# Tuning a nanobody against a response regulator domain

A tyrosine sits at one end of a largely hydrophobic stretch of helix, with leucines beside it and a pair of glutamates farther along. This is the site our nanobody faces on its target, a response regulatory domain-containing protein from Burkholderiaceae.

The target sequence: MPRLEKQLQDQRVMVVEDDYLVALALSSLLEEAGASVVGPISRAQEAVTLIEEGKEHIDAAILDVDLNGEKSYAVADALASRRIRFVFATGYGADAVAQPYRHYPRCQKPFDHQALFRALMAQGN

The starting nanobody: QLQLVESGGGLVQAGGSMRLSCAASRNVENWLLGWHRQAPGKQRELVAKIFLENGKYADSVKGRFTISRDNTKNTVYLQMNSLKVEDTAVYYCAAYNFAYMESYWGQGTQVTVSS

All structures and binding effects here are computed rather than measured, and they could be mistaken. Residues are numbered sequentially along each chain, without an antibody numbering scheme. Each design is made from the best design so far and compared with it.

## M101Q

This variant's change, M101Q, is predicted to be neutral for binding. Met101, in the binder's CDR3 loop, rests against the target's Val22, Lys109 and Pro110. Glutamine has a similar reach but a polar tip, and it keeps Lys109 and Pro110 while letting go of Val22. That contact appears to be worth little. The starting design stays in place.

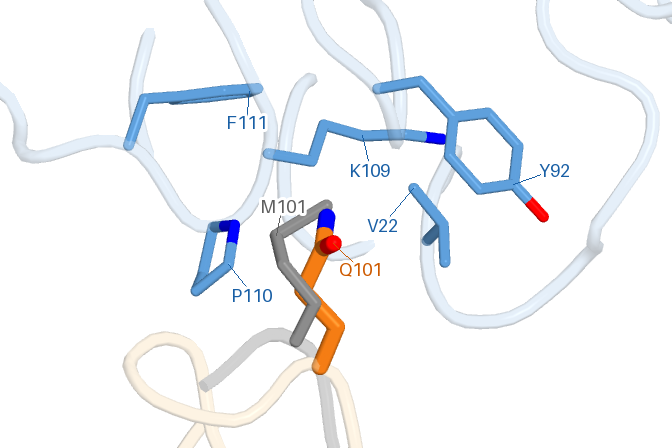
M101Q, with the old side chain in gray, the new one in orange, and target residues including Val22, Lys109 and Pro110 in blue. Only one of the repeated predictions is pictured each time, with dashes for its possible hydrogen bonds; a bond that most other predictions lack is treated as absent in the text.

## F98G

The predicted verdict on F98G is reduced binding. Phe98 in CDR3 lays its ring against the target's Ala25 and Leu29. With glycine there, the binder can no longer be placed reliably, so there are no new contacts to read. Losing the cover over a hydrophobic patch is a likely cause, and a floppier loop may contribute. Phenylalanine stays.

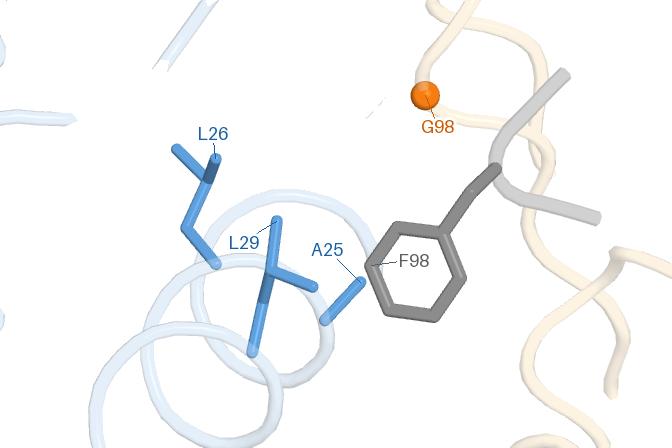
F98G beside the target's Ala25, Leu26 and Leu29.

## F51Q+L52I

With F51Q+L52I, predicted binding weakens. In CDR2, Phe51 touches the target's Leu4, Leu29 and Glu32, and its neighbor Leu52 also meets Leu4. The modelled arrangement of the variant is too uncertain to interpret. Trading an aromatic ring for a polar amide among leucines is the more drastic change, but the blame cannot be divided. Neither substitution is kept.

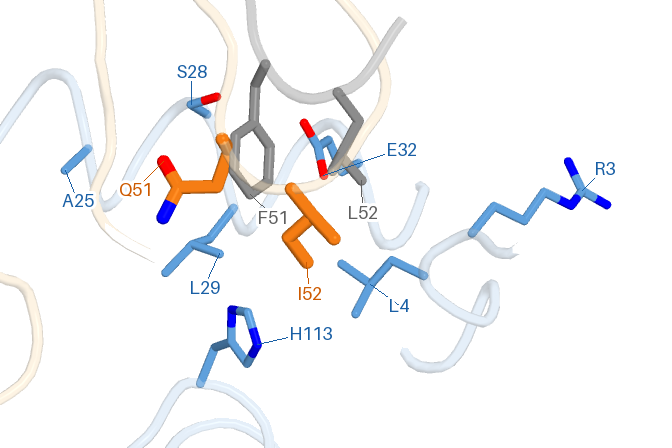
F51Q+L52I with nearby target residues, including Leu4, Leu29 and Glu32.

## N54T+F98Y

The paired change N54T+F98Y is predicted to stabilize binding. In CDR2, Thr54 preserves the hydrogen bond that asparagine makes to the target's Glu32, though it loses the accompanying packing. In CDR3, Tyr98 stays against the target's Ala25, gives up Leu29 and adds a hydrogen bond to the Ala25 backbone.

That bond is a tempting explanation, but either substitution could be responsible. Both go into the best design so far.

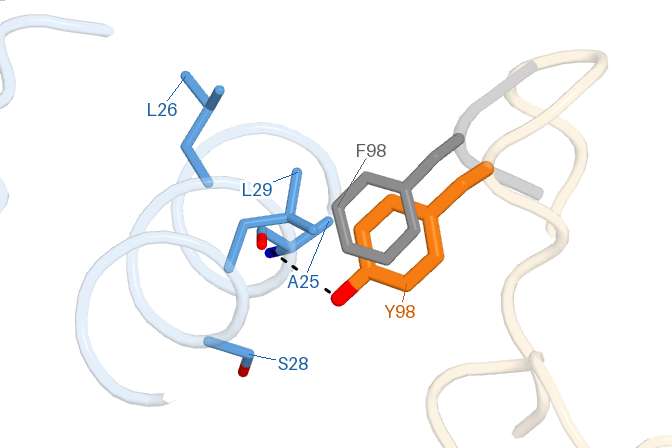
F98Y beside the target's Ala25, Leu26, Ser28 and Leu29.

## Y100T

The computed verdict on Y100T is improved binding. Neither tyrosine nor threonine at this CDR3 position holds a steady contact with the target. Contacts shift elsewhere: the binder's Trp105 picks up the target's Tyr20, for example, while the binder's Lys49 slips off the target's Leu24. These shifts do not clearly explain the gain, which may come from the shape of the loop. Thr100 is carried forward.

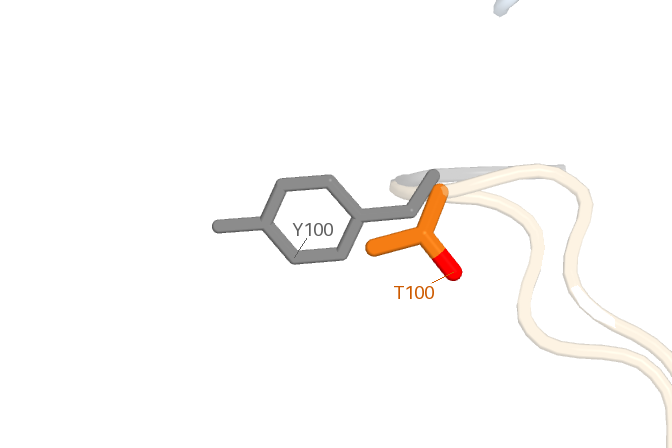
Y100T, with no target residue near enough to draw.

## M101G

With M101G, predicted binding improves. The binder loses the methionine that leans on the target's Lys109 and Pro110, and its backbone now hydrogen-bonds to the target's Tyr92. The binder's Ala94 also reaches the target's Leu21.

Glycine allows backbone angles that other residues resist, so it may let CDR3 settle in a way that methionine and glutamine do not. Gly101 joins the best design so far.

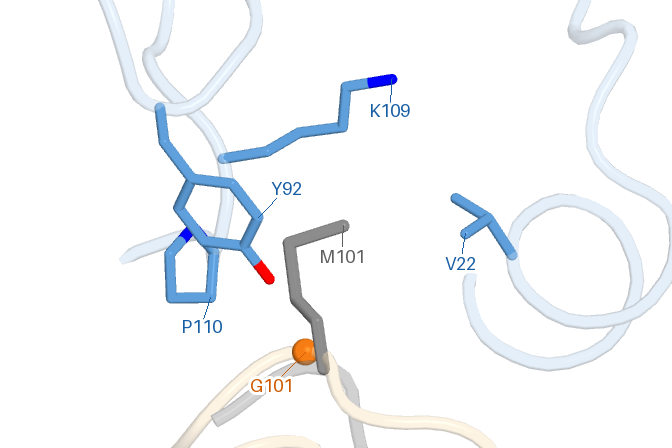
M101G among the target's Val22, Tyr92, Lys109 and Pro110.

## Y96A

The change in this variant, Y96A, is modelled as stabilizing for binding. Tyr96 in CDR3 lies on the target's Val22 and Ala25, whereas alanine touches Leu21. The binder's Tyr98 loses its hydrogen bond to the target backbone but gains the target's Leu26 and Phe111. Meanwhile, framework residue Leu46 parts from the target's Tyr20 and Leu24.

One reading is that a bulky ring at position 96 acts as a wedge, and removing it lets Tyr98 sit deeper among hydrophobic residues. Ala96 is kept.

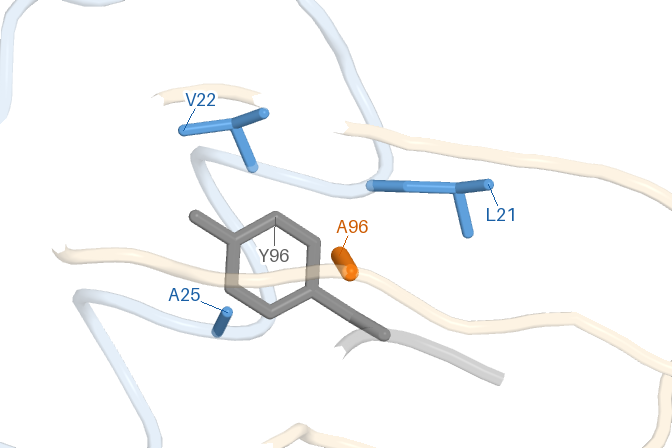
Y96A facing the target's Leu21, Val22 and Ala25.

## S103D

The predicted verdict on S103D is unchanged binding. Ser103 in CDR3 hydrogen-bonds to the target's Asp19 and touches Leu21. Aspartate keeps the leucine contact but replaces the bond with a negative charge near Asp19. That would normally be unfavorable, so perhaps water screens the charges here. Serine stays.

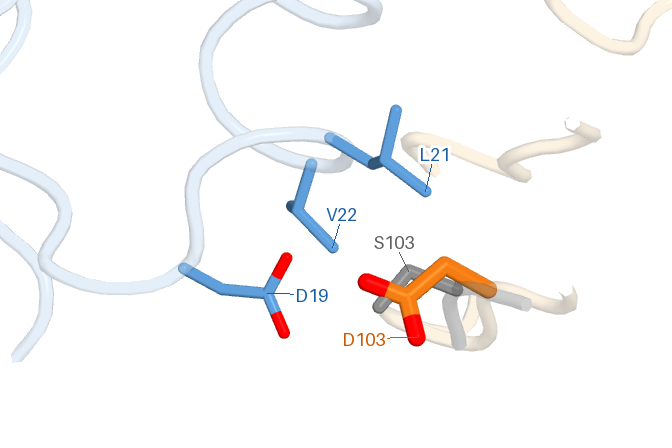
S103D near the target's Asp19, Leu21 and Val22.

## N30W+K49L

With N30W+K49L, predicted binding holds steady. In CDR1, Asn30 only grazes the target's Met1, while tryptophan reaches Pro2, Leu4 and His113. In CDR2, Leu49 keeps lysine's contact with the target's Leu24 but loses its hydrogen bond to Ser28 and its salt bridge to Glu31.

The binder's Lys56 takes over that salt bridge, so gains and losses may cancel. The pair is not carried forward.

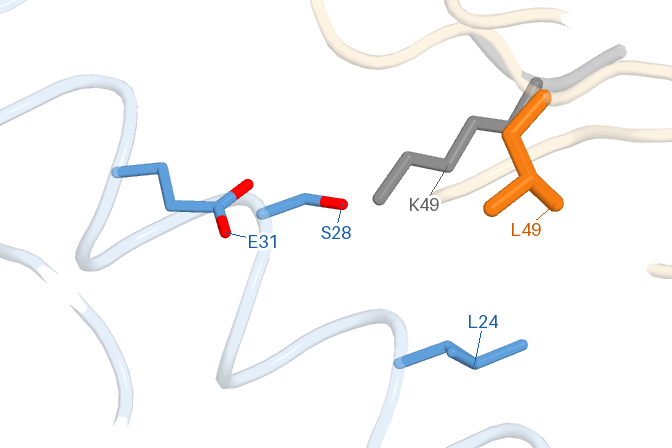
K49L beside the target's Leu24, Ser28 and Glu31.

## E29R+T54S

Taken together, E29R+T54S is computed to be neutral for binding. Glu29 in CDR1 just brushes the target's Met1, and arginine finds no lasting partner, so the charge reversal has little to act on. Ser54 in CDR2 keeps threonine's hydroxyl group and the hydrogen bond to the target's Glu32. The best design so far is unchanged.

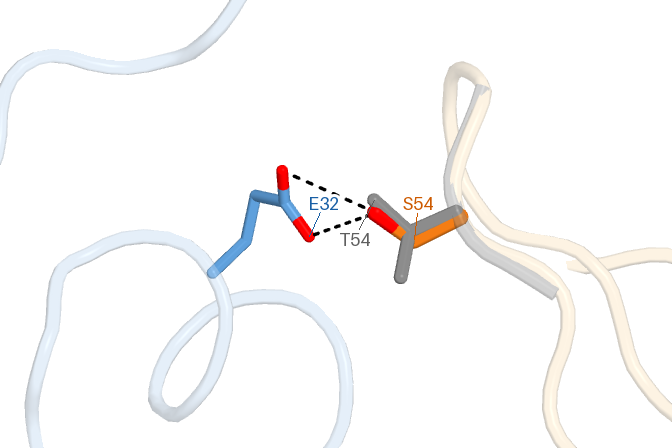
T54S next to the target's Glu32.

## Y98W+S103T

The modelled verdict on Y98W+S103T is unchanged binding. The binder's Trp98 covers the same target residues as tyrosine: Ala25, Leu26, Leu29, Phe111 and His113. The larger ring seems to fit without adding anything. Thr103, also in CDR3, stays on the target's Leu21 and loses the hydrogen bond to Asp19, again suggesting that this bond is dispensable. Neither substitution is adopted.

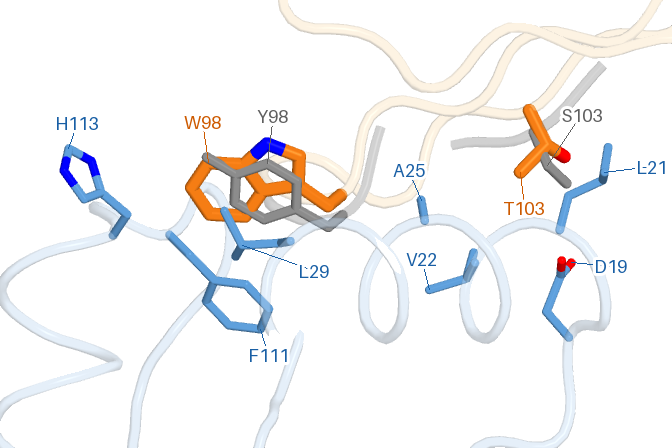
Y98W+S103T with target residues including Asp19, Leu21, Ala25, Leu29 and Phe111.

## F51V+A96G

With F51V+A96G, binding is predicted to weaken. The binder's Phe51 spans the target's Ser28, Leu29 and Glu32, but valine reaches only Ser28. In CDR3, glycine lacks the methyl group that Ala96 sets against the target's Leu21 and merely skims the helix. The binder's Tyr98 also loses the target's Phe111.

Both substitutions remove nonpolar surface from the interface, and either could account for the loss. Both are dropped.

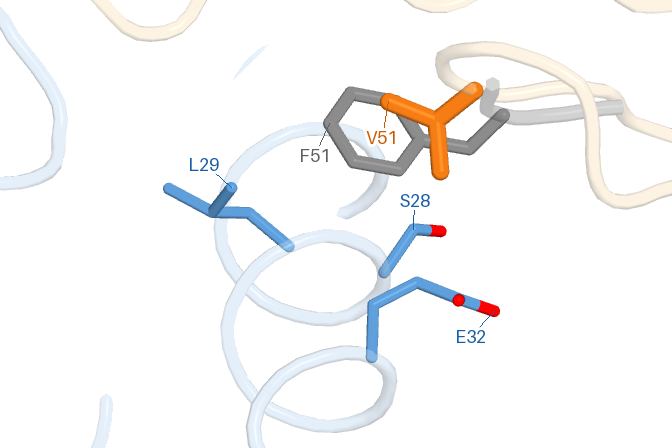
F51V beside the target's Ser28, Leu29 and Glu32.

## N30G+E53D

This design's change, N30G+E53D, is expected to be neutral for binding. Glycine removes the faint contact between Asn30 in CDR1 and the target's Met1. At CDR2 position 53, neither glutamate nor aspartate engages the target consistently. Both side chains appear peripheral, and the originals stay.

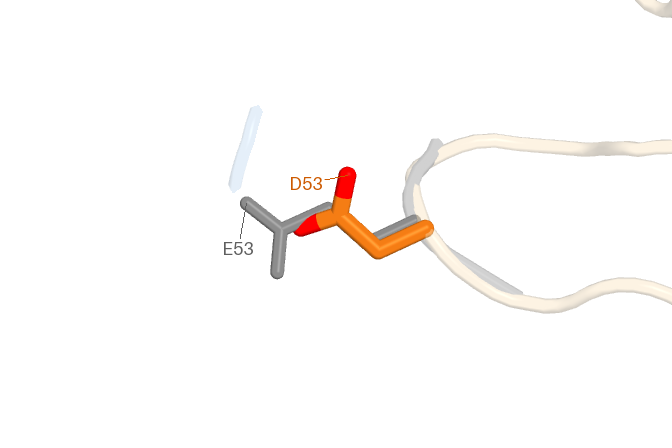
E53D, with no target residue within drawing distance.

## T54K+A96F

The predicted verdict on T54K+A96F is sharply reduced binding. The binder's Lys54 replaces a hydrogen bond with a salt bridge to the target's Glu32. Its Phe96 extends beyond the target's Leu21 to Val22 and Ala25.

Locally, both look attractive. However, the binder's Phe51 comes away from the target's Ser28 and Leu29, and its Leu52 from the target's Glu32. The larger side chains may be levering CDR2 out of position. The pair is set aside.

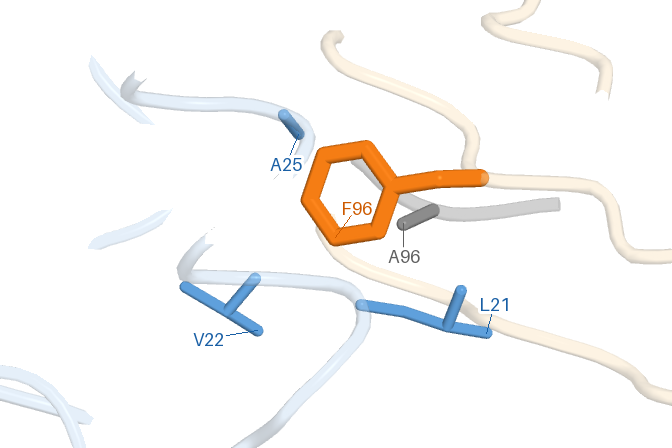
A96F facing the target's Leu21, Val22 and Ala25.

## Y98F

With Y98F, computed binding holds steady. Returning this CDR3 position to phenylalanine preserves its contacts with the target's Ala25, Leu26, Leu29, Phe111 and His113. In the current setting, then, the ring appears to do the work and the hydroxyl is optional. Tyr98 remains in the best design so far.

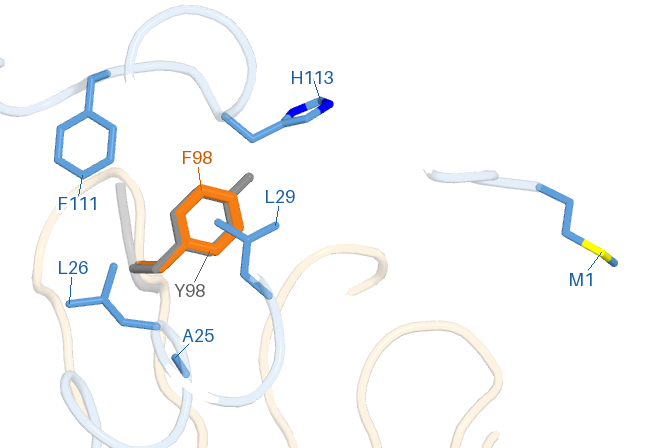
Y98F among target residues including Ala25, Leu26, Leu29, Phe111 and His113.

## L32F+E102T

The combined change L32F+E102T is predicted to be neutral for binding. Phenylalanine at CDR1 position 32 meets the target's Leu24 and Ala25 just as leucine does, although the binder's Lys49 loses touch with Leu24. At CDR3 position 102, glutamate and threonine both make only glancing contact with the target's Val22. Neither substitution is retained.

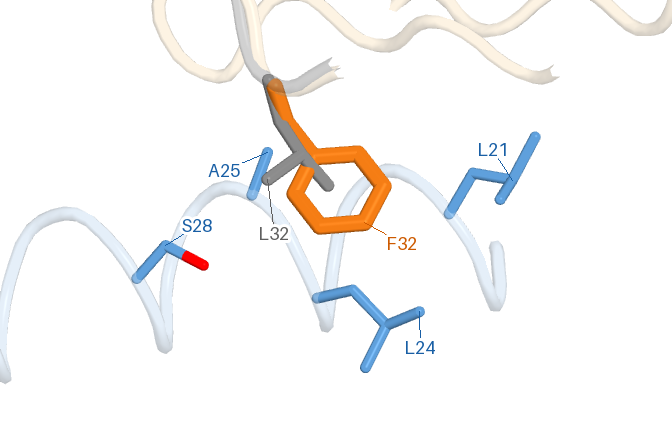
L32F beside the target's Leu21, Leu24, Ala25 and Ser28.

## A96F

The computed verdict on A96F alone is reduced binding. The ring again adds the target's Val22 and Ala25 to alanine's contact with Leu21. The binder's Tyr98 regains its hydrogen bond to the target's Ala25 backbone but loses Leu26 and Leu29, and framework residue Leu46 returns to the helix.

This resembles the arrangement with Tyr96 and supports the wedge idea. The penalty is smaller than for T54K+A96F, suggesting that Lys54 does additional harm in that pair despite its salt bridge. Alanine stays.

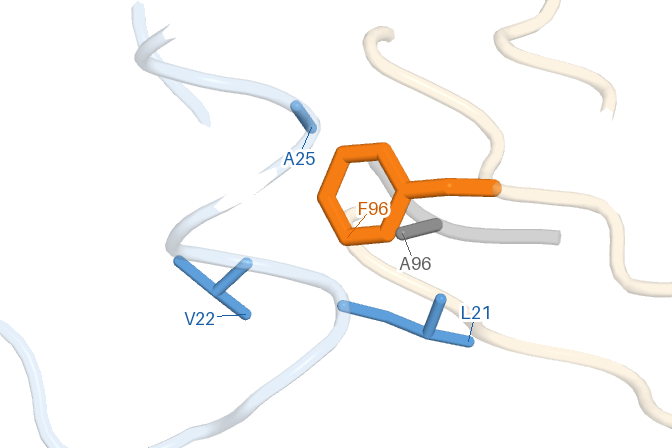
A96F with the target's Leu21, Val22 and Ala25.

## N30D+K49R

With N30D+K49R, predicted binding stays level. Asp30 in CDR1, like asparagine, hardly reaches the target's Met1. Arg49 in CDR2 remains against the target's Leu24 but loses lysine's polar links to Ser28 and Glu31. Once more the binder's Lys56 pairs with that glutamate, which may cover the loss. The substitutions are not kept.

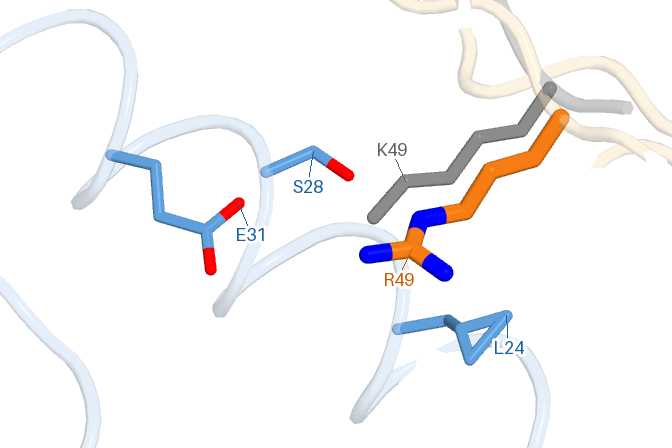
K49R beside the target's Leu24, Ser28 and Glu31.

## N54T+Y96A+F98Y+Y100T+M101G

The best design overall carries N54T+Y96A+F98Y+Y100T+M101G. Its predicted binding is far better than that of the starting nanobody, and its interface is modelled with confidence.

Its sequence: QLQLVESGGGLVQAGGSMRLSCAASRNVENWLLGWHRQAPGKQRELVAKIFLETGKYADSVKGRFTISRDNTKNTVYLQMNSLKVEDTAVYYCAAANYATGESYWGQGTQVTVSS

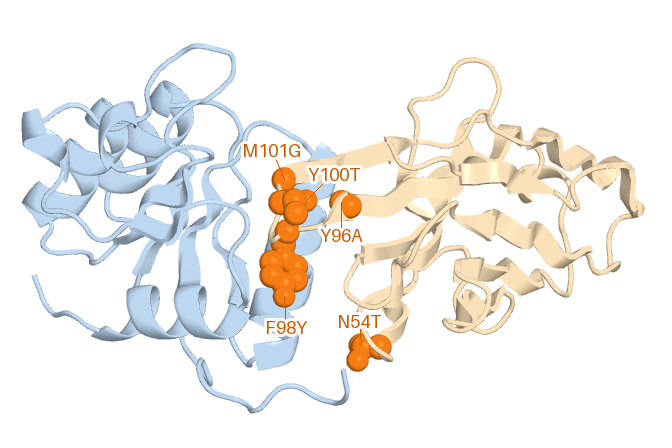
The whole final complex, with the target in pale blue, the binder in pale orange, and side chains that differ from the start as orange spheres.

## What this target wants from a binder

The predictions favor an aromatic ring at binder position 98, seated among the target's Ala25, Leu26, Leu29, Phe111 and His113. Phenylalanine, tyrosine and tryptophan all appear to serve. The binder's Phe51 covers the adjoining part of the helix and looks worth keeping, although both designs that remove it carry another substitution.

Around the ring at 98, smaller CDR3 residues are favored: alanine at 96 against the target's Leu21, threonine at 100 and glycine at 101. The binder's Leu32, His36 and Trp105 complete the cover of the helix, with the last two meeting the target's Tyr20, though neither of those is varied here.

At the acidic end of the site, a short hydrogen-bonding residue at binder position 54, threonine or serine, suits the target's Glu32. The target's Glu31 can pair with a lysine from either binder position 49 or 56. The substitutions tried at binder positions 29, 30, 53, 102 and 103, mostly in pairs, make little predicted difference.

The predictions argue against stripping the rings from binder positions 51 and 98, and against a bulky ring at 96, especially together with lysine at 54. A larger side chain can gain contacts of its own while costing its neighbors theirs, so judge each substitution across the whole interface.